The binder, a nanobody, covers a largely nonpolar surface on a limonene-1,2-epoxide hydrolase family protein from Nevskia. This surface is formed by a methionine-bearing helix, short stretches of strand and loop, and the C-terminal end of the sequence, which may represent one domain of the protein. All structures and changes in binding described here come from computation, not experiment.

Target sequence: MTAQQTVEAFIANWPKADRFYPCVREYFTADCLYENIGVSKTTGPEEAIAWFTMMSTQLPFVSIDVDMLAIAAVGDTVLTERIDYLKDKDGNTLLTIPLMGIFKLRDGKICEWRDYFDTTPFKG

Starting nanobody: DVQLQESGGGLVQAGGSLRLSCAASGSLSDYFTVGWWRQAPGKEREFVARILYGGDTELADSVKGRFTISIDSAENTLALQMNRLKPEDTAVYYCFARFLEAYWGQGTQVTVSS

Here is the predicted structure of the unmutated complex.
């Protein structure tokens, strides 16, 4: 699979509640750097899942719907323009995040993921 | 919803130190950011220091090298160590915690005399 196809396959799991945490383990390298710029940084799949679990305690999302507005690849780097919709168990949208995201791949897995978005609602 | 209560404010001479503490009714680790803002008389509230999820810290340029922010996980308290205080540091200091909404303490007065 190309780098772009791998990222598309990863994100295709997000709308499925039983696939969201498993796909993080499946697609991440053990040392994957996951960053919400200015908000959080994690290393590896278990820290990323802990971050999502923390979020779910106050914002009980179970899945993420994605509008992929643009996607492009340069070698093993994939650039995405997305709107992410965090959904609860009843399908209600809890949060809408327009963002730009960058993914870097190594050996067919994601080793770096950085999302850039308006952080004003997340910072004091 | 978290409730926040500041303590440790007071009157101190220029060059002195104070340690502010903020007690929280819920786990501070459940927030995107926790930190301190301050408001001097007649001025808008201004950023002092914050801790991001995962432990990285940010300080305002005006307090870098003089102030240190920390969390005591065992006591579930946020602290601000303020050294080499200046009259310009005189303000009401507010503790905050933010997920999507911000929660604020009532404030504690710090007065630095020249």
């Amino acid at each position: 699979m190309t780098a772009q196809q791998t990222v598309e396959a990863f994100i295709a799991n997000w709308p499925k509640a039983d696939r969201f945490y498993p796909c993080v383990r499946e697609y991440f390298t053990a040392d994957c750097l996951y960053e919400n710029i200015g908000v959080s940084k994690t290393t590896g799949p278990e820290e990323a899942i802990a971050w999502f679990t923390m979020m779910s305690t106050q914002l009980p999302f179970v899945s993420i719907d994605v509008d992929m507005l643009a996607i492009a690849a340069v070698g093993d780097t994939v650039l995405t323009e997305r709107i992410d919709y965090l959904k609860d168990k009843d399908g209600n949208t809890l949060l809408t995040i327009p963002l730009m995201g960058i993914f870097k791949l190594r050996d067919g897995k994601i080793c770096e993921w950085r999302d850039y978005f308006d952080t004003t609602p997340f910072k004091g | 919803d978290v409730q926040l209560q500041e303590s440790g404010g007071g009157l101190v001479q220029a060059g002195g130190s104070l340690r502010l503490s903020c007690a929280a009714s819920g786990s501070l680790s459940d927030y995107f950011t926790v930190g301190w803002w301050r408001q001097a008389p007649g001025k808008e509230r201004e950023f002092v220091a914050r801790i991001l999820y995962g432990g990285d810290t940010e300080l305002a340029d005006s307090v870098k090298g003089r102030f240190t922010i920390s969390i005591d996980s065992a006591e579930n308290t946020l602290a601000l160590q303020m050294n080499r205080l200046k009259p310009e540091d005189t303000a009401v200091y507010y503790c905050f915690a933010r997920f999507l909404e911000a929660y604020w303490g009532q404030g504690t007065q710090v007065t630095v005399s020249s």

Residues are numbered sequentially along each chain, not by an antibody scheme. At the start, the binder's CDR1 lies against the target helix around Met54 and Gln58, and CDR2 reaches toward Ser40 and Trp51. CDR3 stretches from the target's Leu59 and Leu95 to its tail, Pro121 through Gly124. Each candidate is made from, and compared with, the best design so far, called the working design.

## Candidate 1: D30V

D30V replaces the binder's Asp30 in CDR1, whose backbone forms a hydrogen bond with the target's Gln58. The predicted effect is negative, and the starting sequence remains the working design. The model cannot place this variant reliably. Valine could in principle make the same backbone bond, so the contacts do not explain the loss.

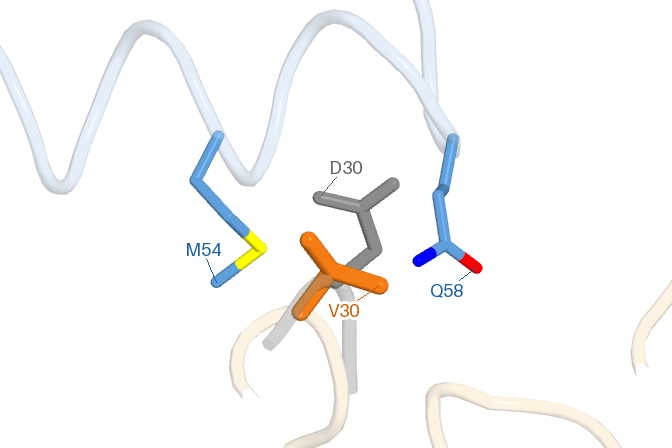
D30V beside target Met54 and Gln58, with the old side chain in gray, the new one in orange and target residues in blue. Here and below, any dashes link polar atoms that lie close in one sampled model; the discussion ignores those that don't recur across predictions.

## Candidate 2: Y53M and G54L

Y53M and G54L alter neighboring CDR2 residues. The binder's Tyr53 rests against the target's Ser40, Trp51 and Met54, while its Gly54 has no consistent partner. The pair is computed to be favorable, and both mutations enter the working design.

Met53 now touches the target's Val39 and Trp51, and Leu54 covers Gly38, Val39 and Ser40. CDR1 also rearranges: Asp30 meets the target's Met54, and Phe32 trades the target's Trp51, Met54 and Met55 for Thr119 and Lys123. Added nonpolar coverage around Val39 probably helps, although neither mutation can be credited alone.

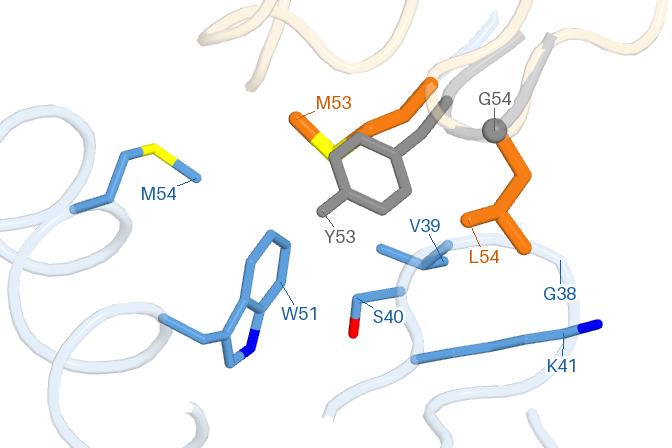
Y53M and G54L near target Gly38, Val39, Ser40, Trp51 and Met54, with the old binder laid onto the new pose.

## Candidate 3: F99I

F99I changes the binder's Phe99 in CDR3, which at this stage touches the target's Trp51 and Gln58. The predicted effect is strongly negative, and phenylalanine stays. No dependable binding geometry emerges. Isoleucine is hydrophobic but shorter and branched near the backbone, so it may be unable to fill the space of a flat ring.

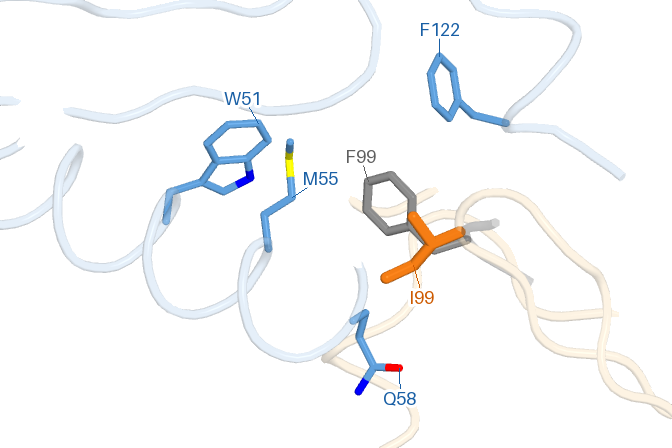
F99I among target Trp51, Met55, Gln58 and Phe122.

## Candidate 4: F99Y

F99Y adds a hydroxyl to the same binder ring that lies against the target's Trp51 and Gln58. This is computed to be highly unfavorable and is not kept. The complex is again uncertain. A plausible reading is that the mostly nonpolar surroundings offer the hydroxyl neither room nor a hydrogen-bond partner.

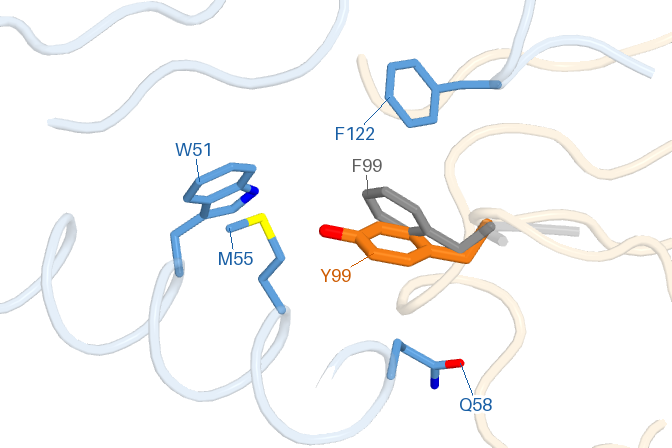
F99Y with target Trp51, Met55, Gln58 and Phe122.

## Candidate 5: R50K

R50K exchanges one basic residue for another in CDR2. The binder's Arg50 lies along the target's Lys123 and hydrogen-bonds to its backbone. The predicted effect is negative, so arginine is retained.

Lys50 preserves the hydrogen bond but not the close packing. The binder's Glu58 loses its salt bridge to Lys123, and Phe32 leaves the target's Thr119 and Lys123, although Arg98 gains contact with target Gly124. Arginine's broad guanidinium group may position the target's tail in a way that charge alone cannot.

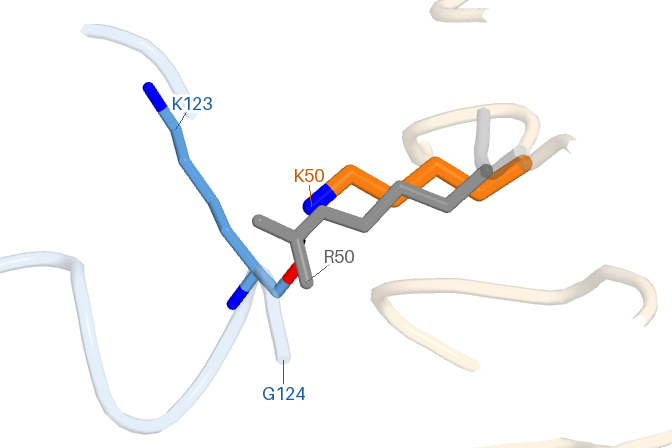
R50K next to target Lys123 and Gly124.

## Candidate 6: Y31K and E58Y

Y31K replaces the CDR1 tyrosine resting on the target's Gln58, and E58Y replaces the CDR2 glutamate paired with the target's Lys123. Together they are computed to be strongly unfavorable, and neither is adopted. The variant has no trustworthy docking position. Losing an aromatic contact and losing a salt bridge could both contribute, but their shares are unknown.

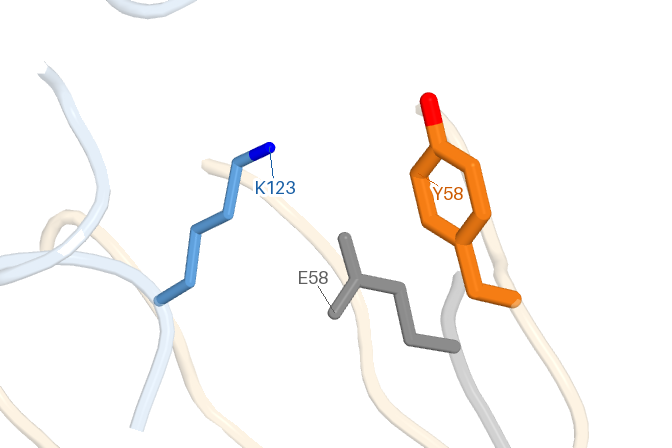
E58Y beside target Lys123.

## Candidate 7: L52A and F99W

L52A shortens the CDR2 leucine touching the target's Lys123, while F99W enlarges the CDR3 ring touching its Trp51 and Gln58. A large negative effect is predicted, and the working design stands. The model does not settle on a complex. Alanine may leave a gap and tryptophan may crowd the helix, though the pairing prevents assigning blame.

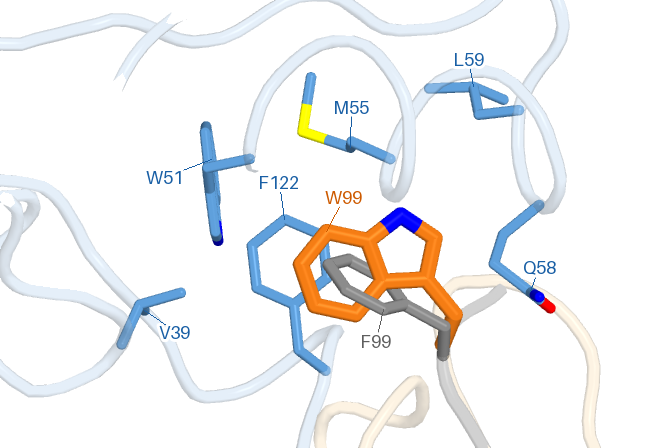
F99W surrounded by target Val39, Trp51, Met55, Gln58, Leu59 and Phe122.

## Candidate 8: Y31S

Y31S removes the ring of the binder's Tyr31, which lies against the target's Gln58. The mutation is computed to be unfavorable and is dropped.

Ser31 makes no lasting contact, and the binder also loses the Glu58 salt bridge and the contacts of Phe32 with target Thr119 and Lys123. Phe32 and Leu100 instead reach the target's Met55, and Arg98 bonds to the backbone of its Gly124. Serine is probably too small to brace CDR1 against the helix.

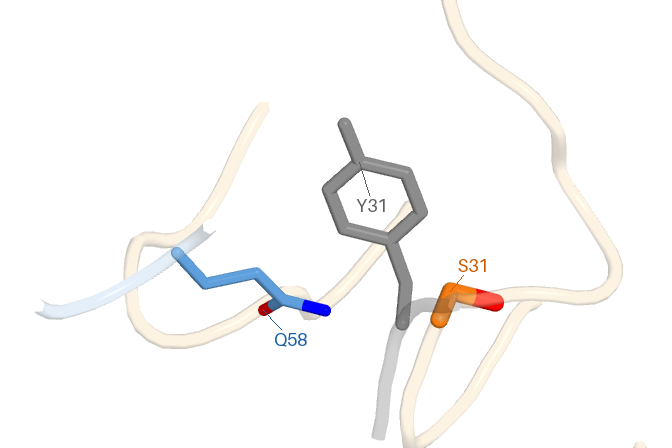
Y31S near target Gln58.

## Candidate 9: R50E

R50E reverses the charge of the binder's Arg50, which contacts the target's Lys123 and bonds to its backbone. The predicted effect is sharply negative, and Arg50 remains. No reliable placement is found. Although an acid might seem suited to a nearby lysine, glutamate cannot donate a hydrogen bond to a backbone carbonyl, and it may repel the binder's own Glu58.

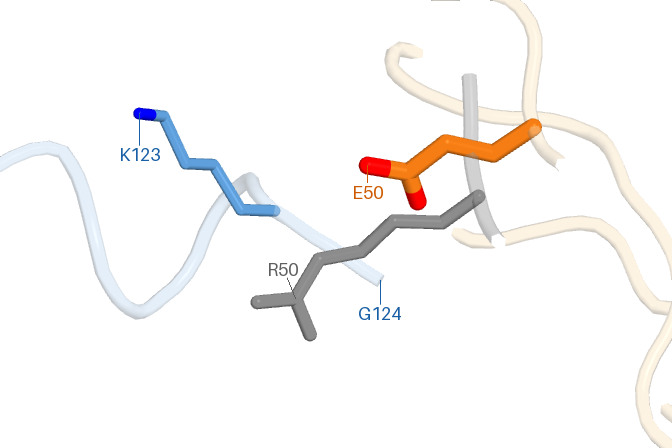
R50E with target Lys123 and Gly124.

## Candidate 10: A102K

A102K puts a long basic side chain in place of the binder's Ala102, a CDR3 residue with no regular target contact. The predicted effect is positive, and Lys102 joins the working design.

The lysine only grazes the target's Gly124, but the binder's Arg98 now lies against that residue and bonds to its backbone. Phe99 gains the target's Val39 and gives up Gln58. Gly124 ends the modelled chain, so attraction to its terminal carboxylate may contribute, though so light a contact leaves the explanation tentative.

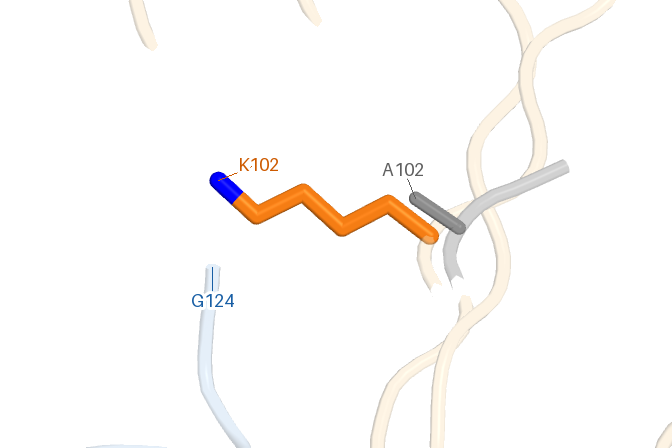
A102K near target Gly124.

## Candidate 11: M53W and F99I

M53W enlarges the binder's Met53, which touches the target's Val39 and Trp51. It comes with F99I, at a binder position now contacting the target's Val39, Trp51, Met55 and Phe122. The combination is computed to be very unfavorable and is discarded. Its geometry is unresolved. F99I was already damaging alone in an earlier background, so little can be concluded about tryptophan at position 53.

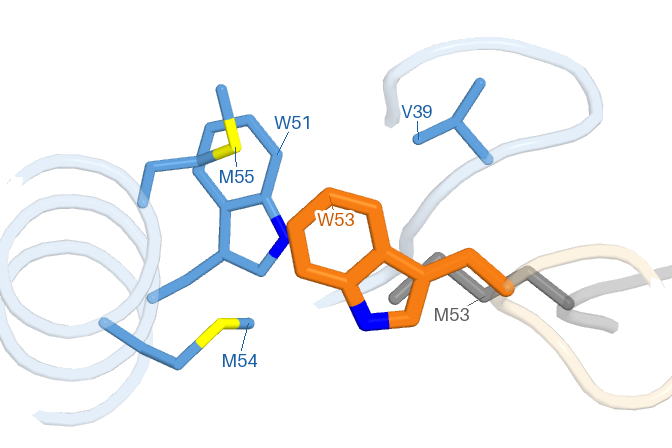
M53W among target Val39, Trp51, Met54 and Met55.

## Candidate 12: D30V

D30V returns in a binder that now carries Y53M, G54L and A102K. Here Asp30 touches the target's Met54 as well as bonding through its backbone to Gln58. The predicted effect is strongly positive, and Val30 is carried forward.

Valine nestles against the target's Met54, Met55 and Gln58. The binder's Met53 gains target Met55 and Phe99 gains Leu59, while the contacts of Phe32 with Lys123, Phe99 with Trp51 and Leu100 with Phe122 disappear. The intervening mutations appear to have brought position 30 against the methionines, where a nonpolar side chain suits better than a carboxylate. That would explain why the same mutation did not help at the start.

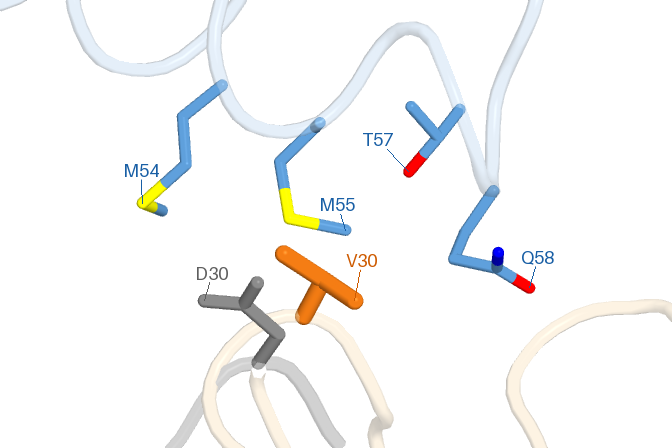
D30V against target Met54, Met55, Thr57 and Gln58.

## Candidate 13: Y31F

Y31F removes the hydroxyl from the binder's Tyr31, still in contact with the target's Gln58. The predicted effect is essentially neutral, and the working design keeps tyrosine. Phe31 makes the same contact. Taken with the serine result, this suggests that the ring matters and the hydroxyl is dispensable.

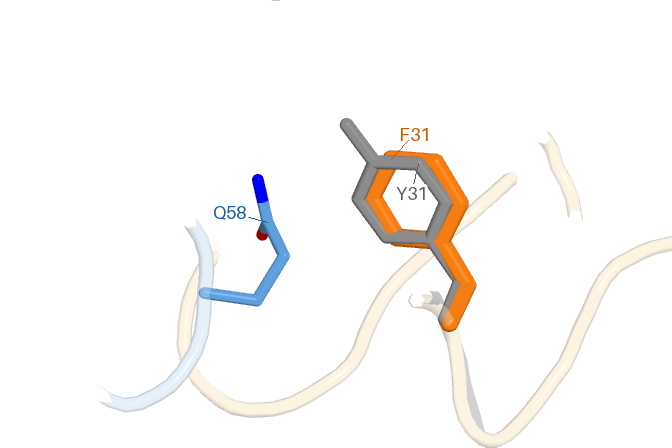
Y31F beside target Gln58.

## Candidate 14: R98I

R98I replaces the binder's Arg98 in CDR3, which hydrogen-bonds to the backbone of the target's Pro121 and Gly124 and rests against Phe122 and Gly124. The change is computed to be highly unfavorable and is rejected. The model gives no credible arrangement of the two chains. Isoleucine lacks both the reach and the hydrogen-bond donors that probably secure the tail.

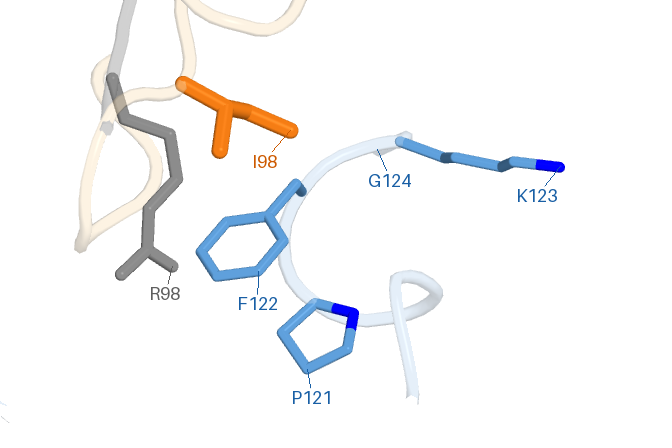
R98I along target Pro121, Phe122, Lys123 and Gly124.

## Candidate 15: R98M

R98M offers a longer, unbranched substitute for the same binder arginine, bonded to the target's Pro121 and Gly124. Here too the predicted effect is strongly negative, and Arg98 stays.

Met98 still touches the target's Phe122, but the hydrogen bonds and the Gly124 contact are gone. The binder's Val30 loses target Met55 and Phe99 loses Val39, while Leu54 gains Ser40. Nonpolar contact alone seems unable to replace the charged, hydrogen-bonding end of arginine.

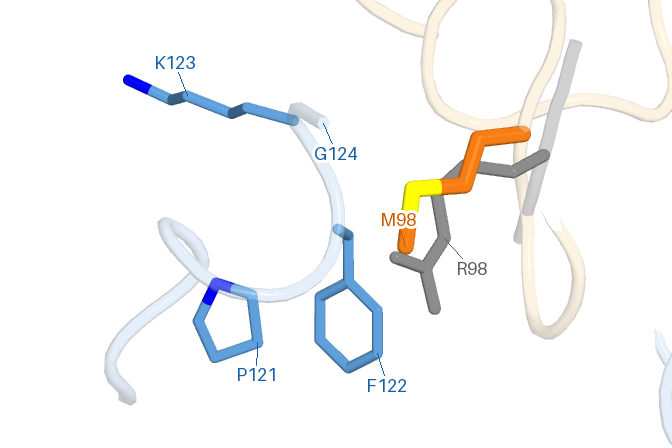
R98M with target Pro121, Phe122, Lys123 and Gly124.

## Candidate 16: L100I

L100I moves the side-chain branch of the binder's Leu100, a CDR3 residue against the target's Leu59 and Leu95. This is computed to be unfavorable, so leucine is kept. Ile100 touches the same partners, but the binder's Val30 loses target Met55 and Phe99 loses Leu59. Branching closer to the backbone may shift the loop and loosen neighboring contacts.

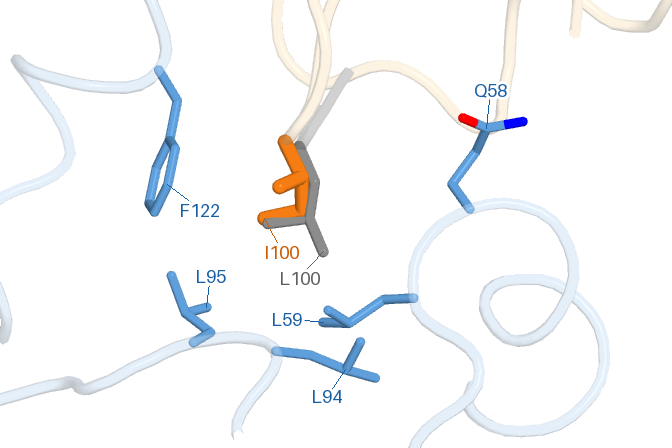
L100I near target Gln58, Leu59, Leu94, Leu95 and Phe122.

## Candidate 17: F32S and R50D

F32S removes the CDR1 ring touching the target's Val39, Thr119 and Phe122. R50D replaces the CDR2 arginine that bonds to the backbone of the target's Lys123 while sitting near its like charge. The predicted effect is strongly negative, and neither mutation is kept. The binder's position becomes uncertain. The result agrees with the earlier poor showing of an acid at position 50, so the separate cost of losing Phe32 is unknown.

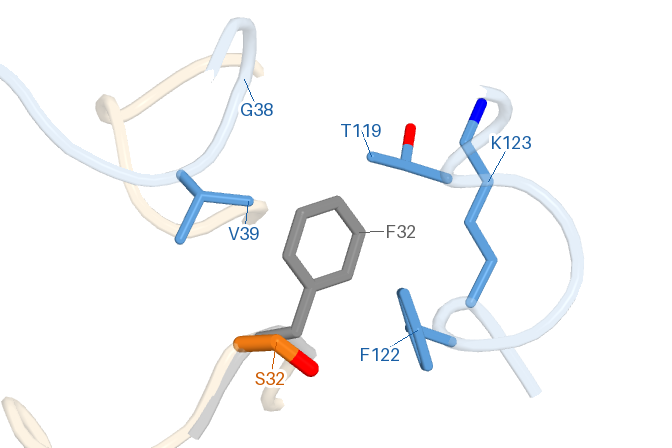
F32S near target Val39, Thr119, Phe122 and Lys123, with the variant laid onto the earlier design's pose.

## The resulting design

The best design overall is candidate 12, carrying D30V, Y53M, G54L and A102K. Its interface is modelled with confidence, and it is predicted to bind much better than the starting nanobody.

Final sequence: DVQLQESGGGLVQAGGSLRLSCAASGSLSVYFTVGWWRQAPGKEREFVARILMLGDTELADSVKGRFTISIDSAENTLALQMNRLKPEDTAVYYCFARFLEKYWGQGTQVTVSS

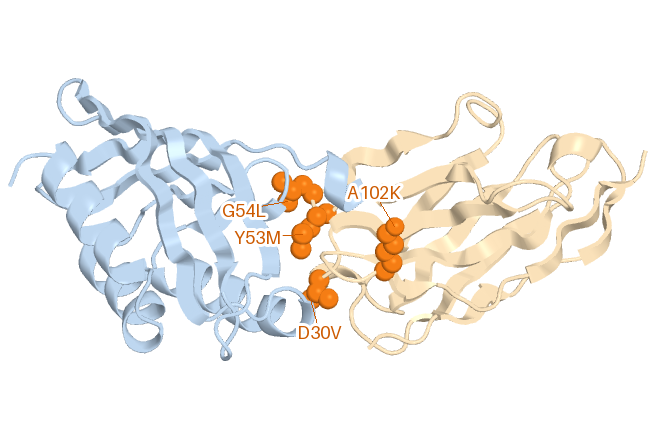
The whole final complex, with the target in pale blue, the binder in pale orange and side chains that differ from the start as orange spheres.

The predictions favor closely fitted nonpolar side chains over the target's Val39, Met54, Met55, Leu59, Leu95 and Phe122. On the binder, that means phenylalanine at 99, leucine at 100 and the jointly introduced Met53 and Leu54, with valine at 30 once the other accepted mutations are present. Position 31 needs an aromatic ring against the target's Gln58, either tyrosine or phenylalanine. The binder's Phe32 also lies in the nonpolar patch, though it is never tested alone.

At the target's tail, the predictions favor basic side chains that donate hydrogen bonds to the backbone. These are the binder's Arg50, Arg98 and Lys102, the last of which bonds to Gly124 in the final model. The binder's Thr33, Trp37, Leu52 and Phe96 line this region, and its Glu58 pairs with target Lys123. The benefit of basic residues near Gly124 could depend on the target chain really ending there.

The predictions weigh against acids at binder position 50, nonpolar replacements at 98 and serine at 31. Even conservative exchanges are computed to be unfavorable where shape appears to matter: lysine at 50, tyrosine or isoleucine at 99, and isoleucine at 100.